# An antibody Fv against an Imm32 family immunity protein

The surface covered by this antibody Fv ran from the face of a helix, across a short strand, to a loop carrying aromatic, proline and acidic residues, with a smaller patch of loop and strand at one edge. It belonged to an Imm32 family immunity protein from Actinomycetes, possibly a single domain of it.

Target sequence: MKVLRGTEYRELEISGSRAELQALGQALQSGEGQIDVPKDPNPEPYDSSLSRIDFRVTSGKITMSTTGETLKIQGAQEFFAVLADHIESFGAEADLDSHIHIDYFPGHDYLTEGSESLVLCFDKATQAAPDESRTA

Starting design: VH: QVQLQQPGAELVKPGASVKLSCKASGYRFAHYSMNWVKQRPGQGLEWIGNINIPDGEANYNEKFKRKATLTVDTSSSTAYMQLSSLTSDDSAVYYCVRIYSGYLYRWYWGQGTLVTVSA VL: DIVMTQAAPSVSVTPGESVSISCRSSKSLLNSHGNNRLYWFLQRPGQSPQLLIYRASDRASGVPDRFSGSGSGTAFTLRISRVEAEDVGVYYCLQNLELPFTFGAGTKLELK

Backbone model:
């Protein structure tokens, strides 16, 4: 599982296998924790690869931000539950060539205006392999 | 999967009120906002407002602030919009809409309720 | 409120050819993350609206690649190539940069 970041527009990409994205969603349910991730030496088209995700229960809607090589996620427990559900469902059910955008808009269910944006997708190895979740 | 069920039609008299329902299924109702949209014949689409169910806050288009009241019943997974002091200008199709920014990036629309205001 | 203008109330196209539908906004729809808060919907006769394009240029799930969105800021275009009979309906643009969310008046696509 990798976390890439583009600085100009403060956009994040998280990519992984089905199992890794489901595990991320499950971990975010509690709102407290940390996950180490490997750095990608070739982060293009993004300009950096992060090494850690930290998440912490605070108040209000979810804010995603970056400090050094760490993605920080914070907000109230009820909003972590919504974010976690989206990520877990994507990992379990999405087509391997699909992606989601978690971008702020006014009245967003769980995201603050100040948050970095997020794209979720499957990693290249997973996209190239047969989807075993659909094998009869 | 995700379904938003609305009654097909409501026939009401001028000056009365009507409470439109939108029953949701196939997702965690309490995690998402519900939006309402008006469509008059030949007039296109107008956003009425939304209610963010996790925090209970409603946002209204100023045009509808004295016309519409948005509520939810989380125990029945049902969103409501009450329209008050009905006039012929309120005759329209009213949609409930769930905006989903998840992996399919979809807007889930109910089938709409046709409100007819007539004596 | 942000005014959304679709100058053409209708467009006509020969089946199999291409058509473009324009939408302009009274204010730039580009947010601080560099994405345009602009959506395109198709409402076929007797149906609820269907999302085609989000973020000005991204196709929604299940939308054929003959639909494409372009533009930035205040001017946007929906292009439909190889138009088919199932593409008949009214196309609306929508902004969600600011409340209230506002739609264009719609552009009806007709076949010649």
């Amino acid at each position: 599982m990798k976390v890439l970041r583009g600085t100009e527009y403060r956009e994040l990409e998280i990519s992984g296998s089905r199992a890794e994205l489901q595990a991320l969603g499950q971990a975010l349910q509690s709102g407290e924790g940390q996950i180490d991730v490997p750095k990608d030496p070739n982060p293009e088209p993004y300009d950096s690869s992060l090494s850690r995700i930290d998440f912490r229960v605070t108040s209000g809607k979810i804010t995603m931000s970056t400090t050094g090589e760490t993605l920080k996620i914070q907000g109230a427990q009820e909003f972590f539950a919504v974010l976690a559900d989206h990520i877990e469902s994507f990992g379990a059910e999405a087509d391997l060539d699909s992606h989601i955008h978690i971008d702020y808009f006014p009245g967003h269910d769980y995201l603050t205006e100040g948050s970095e944006s997020l794209v979720l997708c499957f990693d290249k190895a997973t996209q190239a392999a047969p989807d075993e979740s659909r094998t009869a | 999967q995700v379904q938003l069920q609305q009654p097909g039609a409501e026939l009401v008299k001028p000056g009365a009120s009507v409470k439109l329902s939108c029953k949701a299924s196939g997702y965690r109702f309490a995690h998402y906002s519900m939006n309402w949209v008006k469509q008059r014949p030949g007039q296109g689409l107008e956003w009425i407002g939304n209610i963010n169910i996790p925090d209970g806050e409603a946002n209204y288009n100023e045009k509808f602030k004295r016309k519409a009241t948005l509520t939810v019943d989380t125990s029945s997974s049902t969103a409501y919009m009450q329209l008050s002091s009905l006039t012929s200008d309120d005759s329209a199709v009213y949609y409930c809409v769930r905006i989903y920014s998840g992996y399919l990036y979809r807007w889930y629309w109910g089938q709409g309720t046709l409100v007819t205001v007539s004596a | 409120d942000i005014v959304m203008t679709q100058a053409a109330p209708s467009v006509s196209v020969t089946p199999g050819e291409s058509v473009s539908i324009s939408c302009r906004s009274s204010k730039s729809l580009l947010n601080s993350h560099g994405n345009n808060r602009l959506y395109w919907f198709l409402q076929r006769p007797g149906q609820s609206p269907q999302l085609l394009i989000y973020r000005a240029s991204d196709r929604a799930s299940g939308v054929p690649d003959r639909f494409s969105g372009s533009g930035s800021g205040t001017a946007f275009t929906l292009r439909i190539s190889r138009v088919e009979a199932e593409d008949v309906g009214v196309y609306y643009c929508l902004q969600n940069l600011e409340l209230p969310f506002t739609f264009g008046a719609g552009t009806k696509l007709e076949l010649k």

All structures and changes in binding were computed, and none was checked by experiment. Numbering is sequential along each chain, and residues without a heavy-chain or light-chain label belong to the target. Each candidate was built from the best design so far, the incumbent, and compared with it.

## 1. Heavy-chain position 102

Mutating G to Q at heavy-chain position 102, in CDR-H3, left predicted binding about the same. The glycine had only grazed target H86 and I100. Glutamine hydrogen-bonded to H86 and Y110, packed against both and I102, and made a backbone hydrogen bond with H101, while heavy-chain Y103 lost contact with A94. The cost of burying a polar amide may have offset these additions. The starting design remained the incumbent.

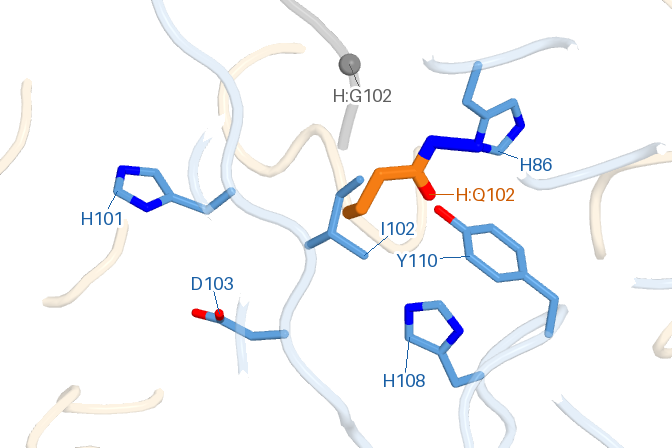
Heavy-chain G to Q at position 102 near target H86, I102 and Y110, with the old binder laid onto the new pose, the old side chain gray, the new one orange and target residues blue. The close-ups each come from a single predicted structure, whose polar contacts are dashed; the discussion ignores those that don't recur across predictions.

## 2. Light-chain position 33

With H to W at light-chain position 33, in CDR-L1, the candidate was a poorer predicted binder and was dropped. Histidine had hydrogen-bonded to the backbone of target Y9 and S115 and packed on R10 and E116. Tryptophan kept most of this and reached G114, but lost the bond to Y9. That bond probably mattered more than a larger ring did.

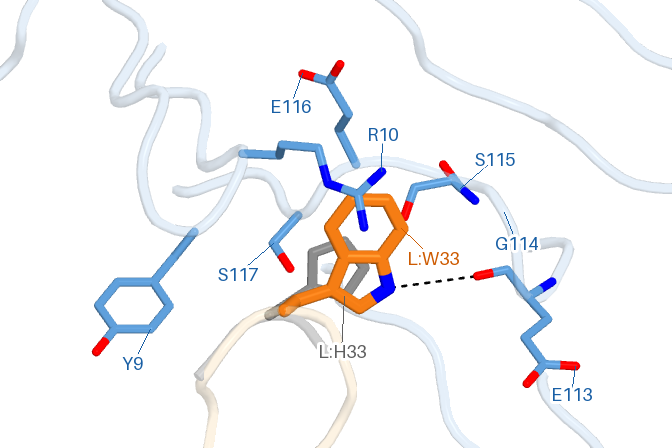
Light-chain H to W at position 33, with target Y9, R10, S115 and E116.

## 3. Heavy-chain position 103

Y to A at heavy-chain position 103, in CDR-H3, ranked level with the incumbent, which stayed. Tyrosine had lain against target F90, E93, A94 and I100, whereas alanine touched only H99, and heavy-chain Y32 also slipped off D109. The ring apparently contributed less than its broad footprint suggested.

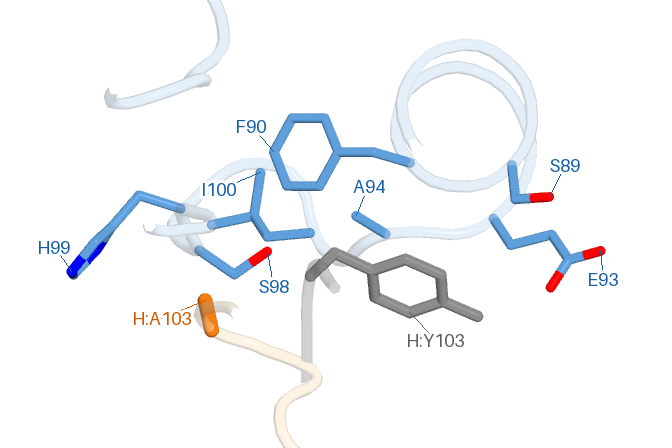
Heavy-chain Y to A at position 103, with target F90, E93, A94, H99 and I100.

## 4. Heavy-chain position 32

The calculation was indifferent to Y to A at heavy-chain position 32, in CDR-H1. Tyrosine had hydrogen-bonded to target H86 and packed on H86 and D109, while alanine merely brushed D109. The contacts did not explain why this loss cost so little. The tyrosine was retained.

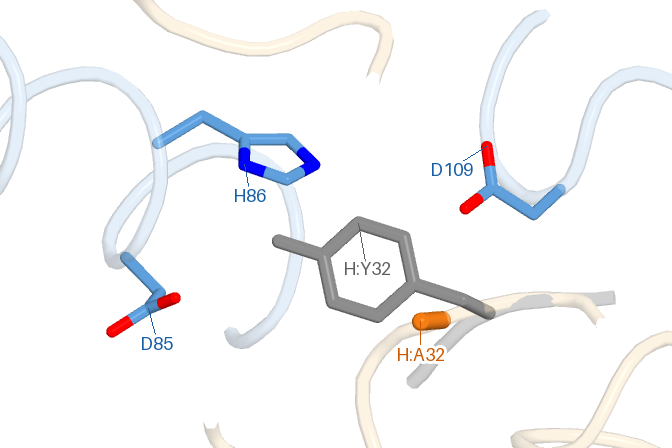
Heavy-chain Y to A at position 32, with target D85, H86 and D109.

## 5. Light-chain position 97

L to V at light-chain position 97, in CDR-L3, was expected neither to help nor to hurt. Both aliphatic side chains made only glancing contact with target P106, so shortening the leucine changed little. The incumbent stood.

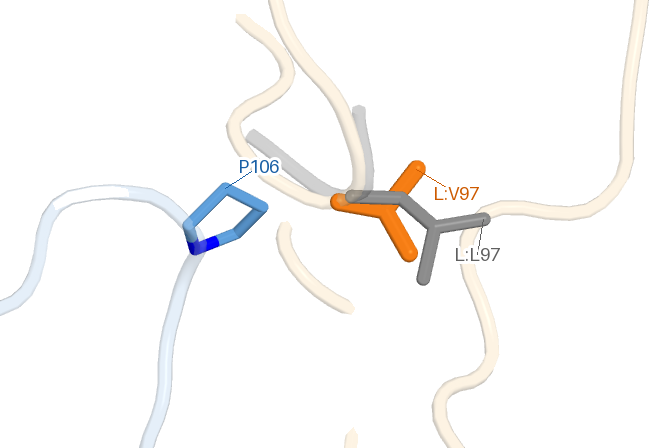
Light-chain L to V at position 97, beside target P106.

## 6. Heavy-chain positions 52 and 102

Combining heavy-chain N to Y at position 52 (CDR-H2) with G to F at position 102 ranked far lower, and the pair was discarded. The asparagine had lightly touched target K61 and G107 to D109, and the glycine H86 and I100. No reliable pose emerged, so the new contacts were unknown. Rigid rings may have crowded these spots, although glutamine had fitted at heavy-chain 102, and neither mutation could be blamed alone.

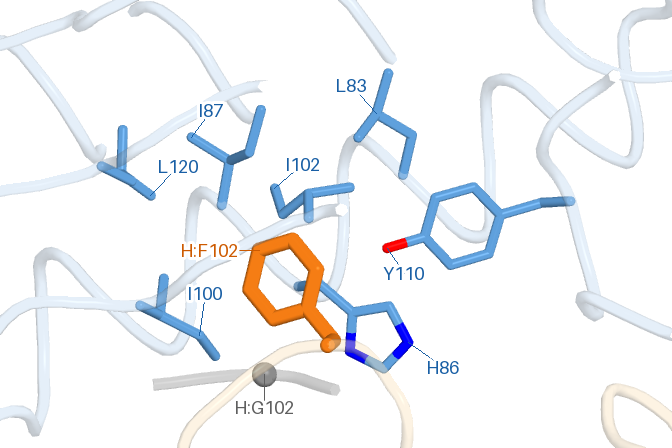
Heavy-chain G to F at position 102, with target H86, I100, I102 and Y110.

## 7. Heavy-chain positions 28 and 103, light-chain position 35

Heavy-chain R to E at position 28 (CDR-H1) and Y to R at position 103, with light-chain N to F at position 35 (CDR-L1), were strongly disfavored by the calculation and set aside. The arginine had rested on target D85, the tyrosine on the patch around F90, and the asparagine had skimmed D103. The candidate could not be placed with confidence. Charge repulsion between the new glutamate and D85 was one plausible but untested cause.

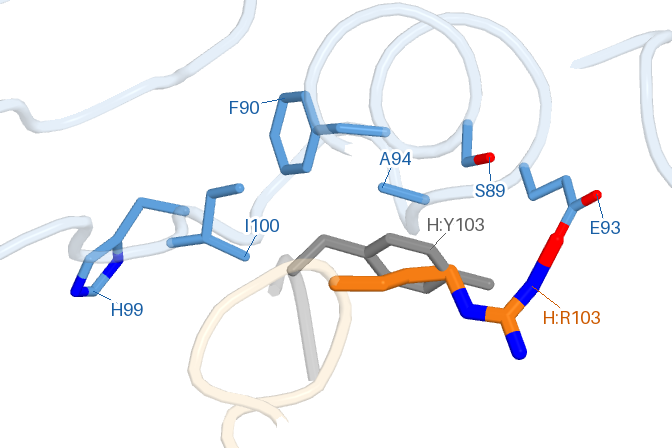
Heavy-chain Y to R at position 103, with target F90, E93, A94 and I100.

## 8. Heavy-chain positions 28 and 101, light-chain position 58

A candidate carrying heavy-chain R to Y at position 28 and S to P at position 101 (CDR-H3), plus light-chain D to Y at position 58 (CDR-L2), badly underperformed in silico. The arginine had packed on target D85, the serine had sat loosely among H86, I100, H101, H108 and Y110, and the aspartate had grazed H101. Proline could have distorted CDR-H3, but with an uncertain pose and combined mutations the cause stayed open. None was kept.

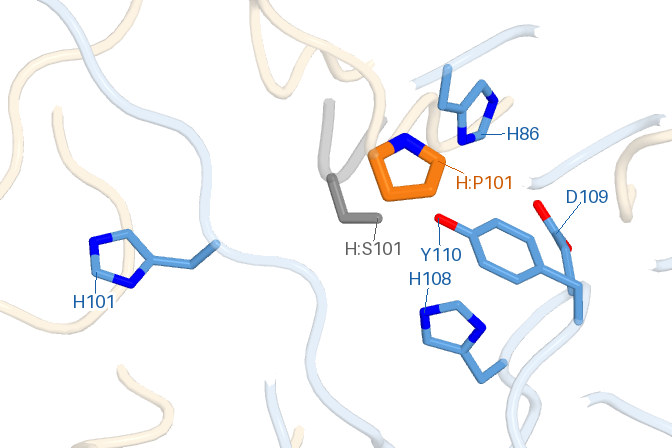
Heavy-chain S to P at position 101, with target H86, H101, H108 and Y110.

## 9. Heavy-chain position 32, light-chain position 99

Y to K at heavy-chain position 32, together with L to M at light-chain position 99 (CDR-L3), gave a much poorer predicted binder, which was rejected. The tyrosine had engaged target H86 and D109 and the leucine had packed on P106, but the new pose was too uncertain to read. Since alanine had been tolerated at heavy-chain 32, losing the ring seemed an insufficient explanation. The added charge, the more flexible methionine or both may have been responsible.

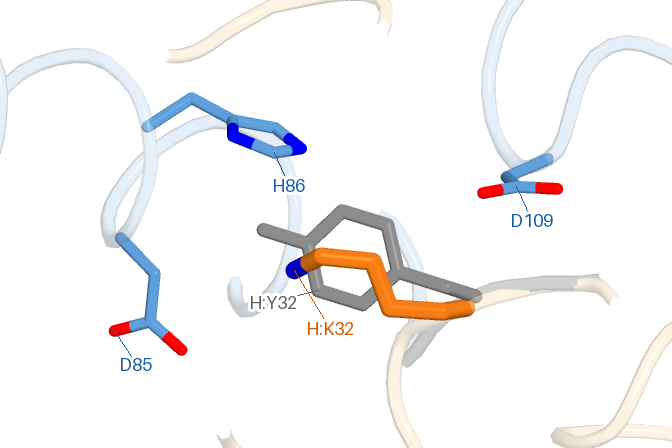
Heavy-chain Y to K at position 32, with target D85, H86 and D109.

## 10. Heavy-chain position 28, light-chain position 97

R to K at heavy-chain position 28, paired with L to I at light-chain position 97, ranked higher and became the incumbent. Arginine had only packed on target D85, whereas lysine also formed a salt bridge with it. Isoleucine, like leucine, just brushed P106. Elsewhere, light-chain N31 gained a hydrogen bond to D103 and light-chain R37 packed on F105, while light-chain R55 lost its salt bridge to D103. The lysine's charge pairing was an appealing explanation, but neither mutation was tested alone.

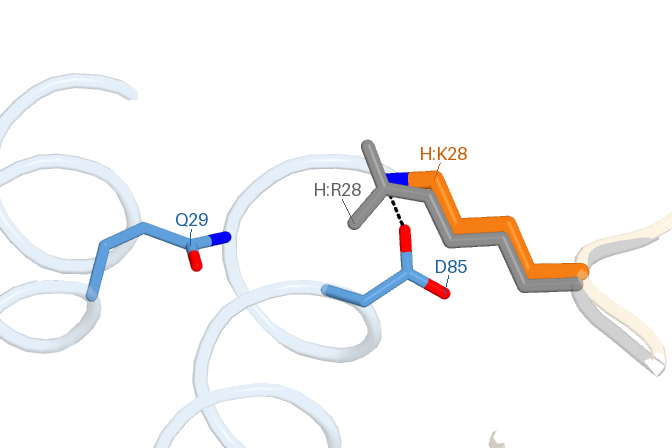
Heavy-chain R to K at position 28, with target Q29 and D85.

## 11. Heavy-chain position 57, light-chain position 33

E to T at heavy-chain position 57 (CDR-H2) and H to Y at light-chain position 33 were together expected to hurt, and were not adopted. Neither residue at heavy-chain 57 made lasting contact with the target. Tyrosine kept the backbone bond to target S115 and reached Y104, but gave up the histidine's bond to Y9 and its packing on D103. Light-chain R55 also regained D103 as light-chain N31 lost it. The resemblance to tryptophan pointed toward the tyrosine without isolating it.

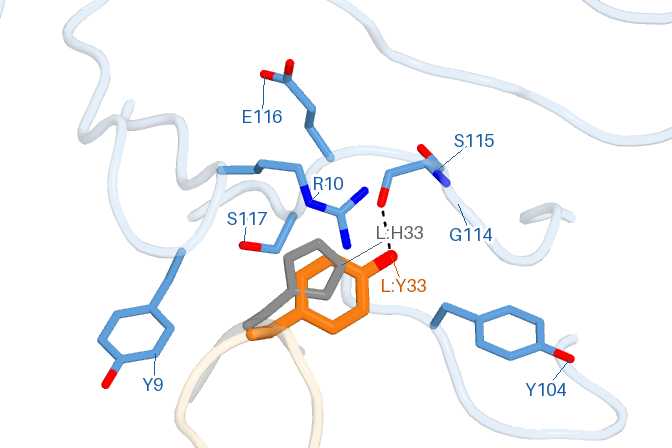
Light-chain H to Y at position 33, with target Y9, R10, Y104 and S115.

## 12. Light-chain position 33

H to K at light-chain position 33 underperformed in silico, leaving the incumbent in place. Lysine retained only the backbone bond to target S115, losing the bond to Y9 and the packing on R10, D103, E116 and S117. Light-chain R55 again replaced light-chain N31 at D103, and heavy-chain Y32 and Y103 lost contacts with D109 and E93, respectively. The missing Y9 bond was shared with both aromatic replacements, suggesting a common cause.

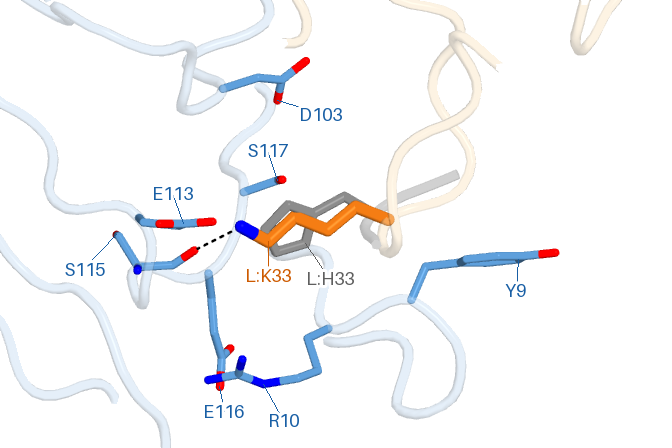
Light-chain H to K at position 33, with target Y9, R10, S115 and E116.

## 13. Heavy-chain position 101

The calculation heavily disfavored S to R at heavy-chain position 101, so serine stayed. It had made only faint contacts, whereas arginine formed a salt bridge with target D103, hydrogen-bonded to the D103 backbone and to H108, and packed on F105 and H108. However, light-chain N31 lost D103, light-chain R37 lost F105, and heavy-chain Y32 lost D109. The long, positive side chain seemed to compete for target residues that the light chain already served.

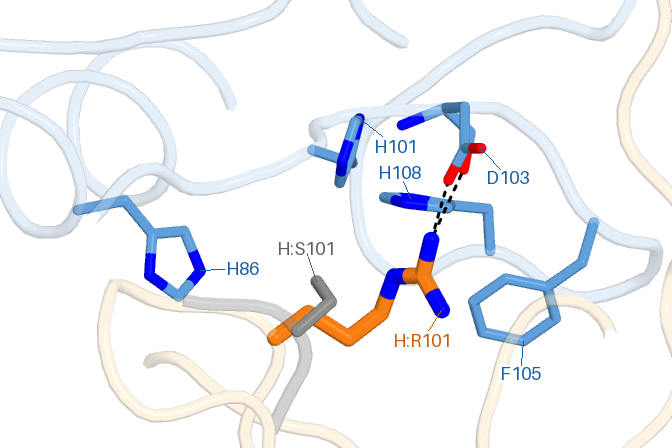
Heavy-chain S to R at position 101, with target D103, F105 and H108.

## 14. Light-chain position 101

F to W at light-chain position 101, in CDR-L3, produced a better predicted binder and the next incumbent. Phenylalanine had packed on target F105 and P106. Tryptophan preserved that packing and added a hydrogen bond to the P106 backbone, and heavy-chain P54 gained contact with E78. The indole probably suited this loop because it offered both a nonpolar face and an NH donor, which phenylalanine lacks.

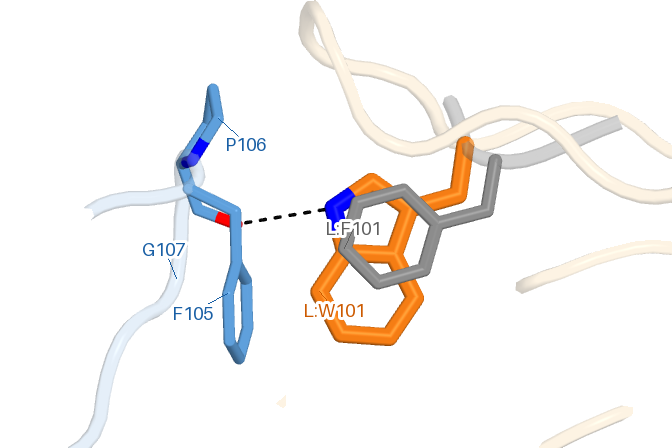
Light-chain F to W at position 101, with target F105, P106 and G107.

## 15. Heavy-chain positions 50, 54 and 101

Heavy-chain N to S at position 50 and P to G at position 54, both in CDR-H2, with S to N at position 101, ranked lower and were not carried forward. The CDR-H2 mutations removed a light touch on target G107 and the proline's packing on E78 and F79. At heavy-chain 101, a hydrogen bond to H108 replaced serine's faint contacts. Lost packing and a looser loop may have outweighed that bond, though the effects could not be separated.

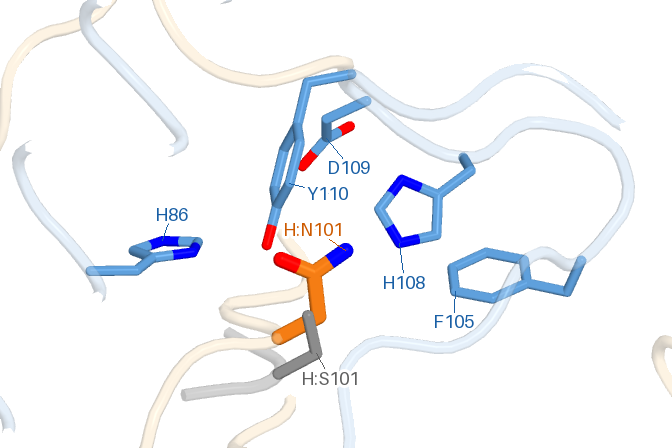
Heavy-chain S to N at position 101, with target H86, F105 and H108.

## 16. Heavy-chain positions 33 and 101, light-chain position 33

Heavy-chain S to V at position 33 (CDR-H1) and S to E at position 101, with light-chain H to N at position 33, outperformed the incumbent in silico and replaced it. Valine kept the backbone hydrogen bond to target D109 and traded serine's side-chain bond for packing. Glutamate only grazed H86 and F105. Asparagine lost the S115 bond and most of the histidine's packing, but still touched S117 and, unlike the other replacements there, held the Y9 backbone.

Elsewhere, heavy-chain N52 switched its hydrogen bond from the D109 backbone to K61, heavy-chain Y105 bonded to the H101 backbone, and light-chain N35 packed on D103. Heavy-chain K28 stopped packing on D85, and heavy-chain D55 left F79. The gain could be credited only to the whole set.

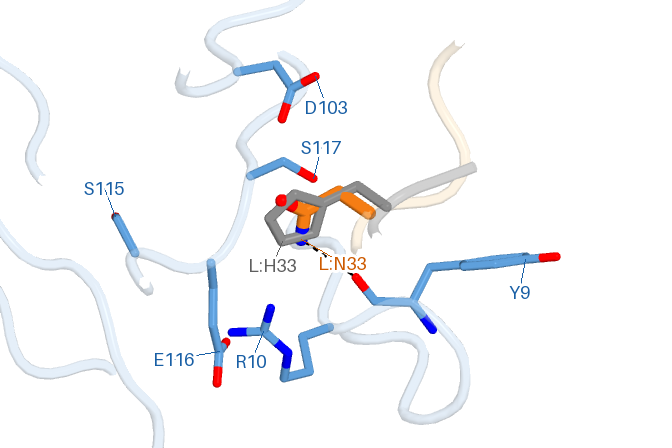
Light-chain H to N at position 33, with target Y9, R10, S115 and S117.

## The final design

Candidate 16 was the best overall, ranking far higher than the start with a confidently modelled interface. It carried heavy-chain K28, V33 and E101 and light-chain N33, I97 and W101.

Final design: VH: QVQLQQPGAELVKPGASVKLSCKASGYKFAHYVMNWVKQRPGQGLEWIGNINIPDGEANYNEKFKRKATLTVDTSSSTAYMQLSSLTSDDSAVYYCVRIYEGYLYRWYWGQGTLVTVSA VL: DIVMTQAAPSVSVTPGESVSISCRSSKSLLNSNGNNRLYWFLQRPGQSPQLLIYRASDRASGVPDRFSGSGSGTAFTLRISRVEAEDVGVYYCLQNIELPWTFGAGTKLELK

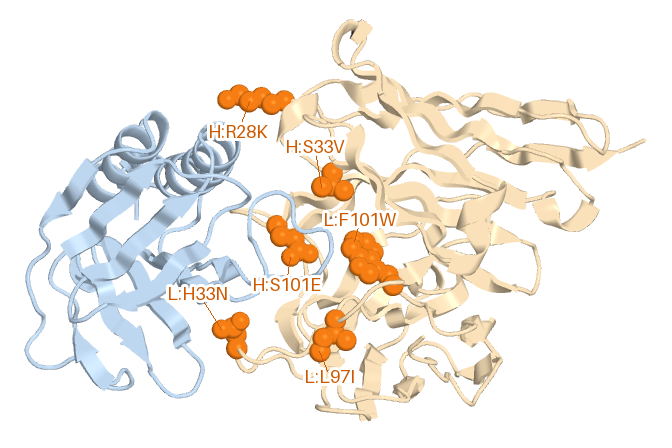
The whole final complex, with the target pale blue, the binder pale orange and side chains that differ from the start as orange spheres.

## What the predictions favored

The target stretch from H101 to D109 carried much of the modelled interface. At F105 and P106, the predictions favored nonpolar packing plus a backbone hydrogen bond from light-chain W101, the only mutation that helped when tested alone. Target D103 was served by light-chain R37 and the amides of light-chain N31 and N35, H101 by light-chain R55, and D109 by the backbone of a small residue at heavy-chain 33.

At the edges, the favored designs placed a lysine at heavy-chain 28 against target D85, and a compact hydrogen-bonding residue, histidine or asparagine, at light-chain 33 against the Y9 backbone. The tyrosines at heavy-chain 32 and 103 were each replaceable by alanine with little predicted effect.

The clearest choices to avoid were arginine at heavy-chain 101 and tryptophan or lysine at light-chain 33, with tyrosine there also suspect. Mutations seen only in disfavored combinations remained individually unresolved. Overall, the predictions favored modest changes that preserved the contacts around target Y9, D103 and F105, and extra contacts alone did not ensure a higher rank.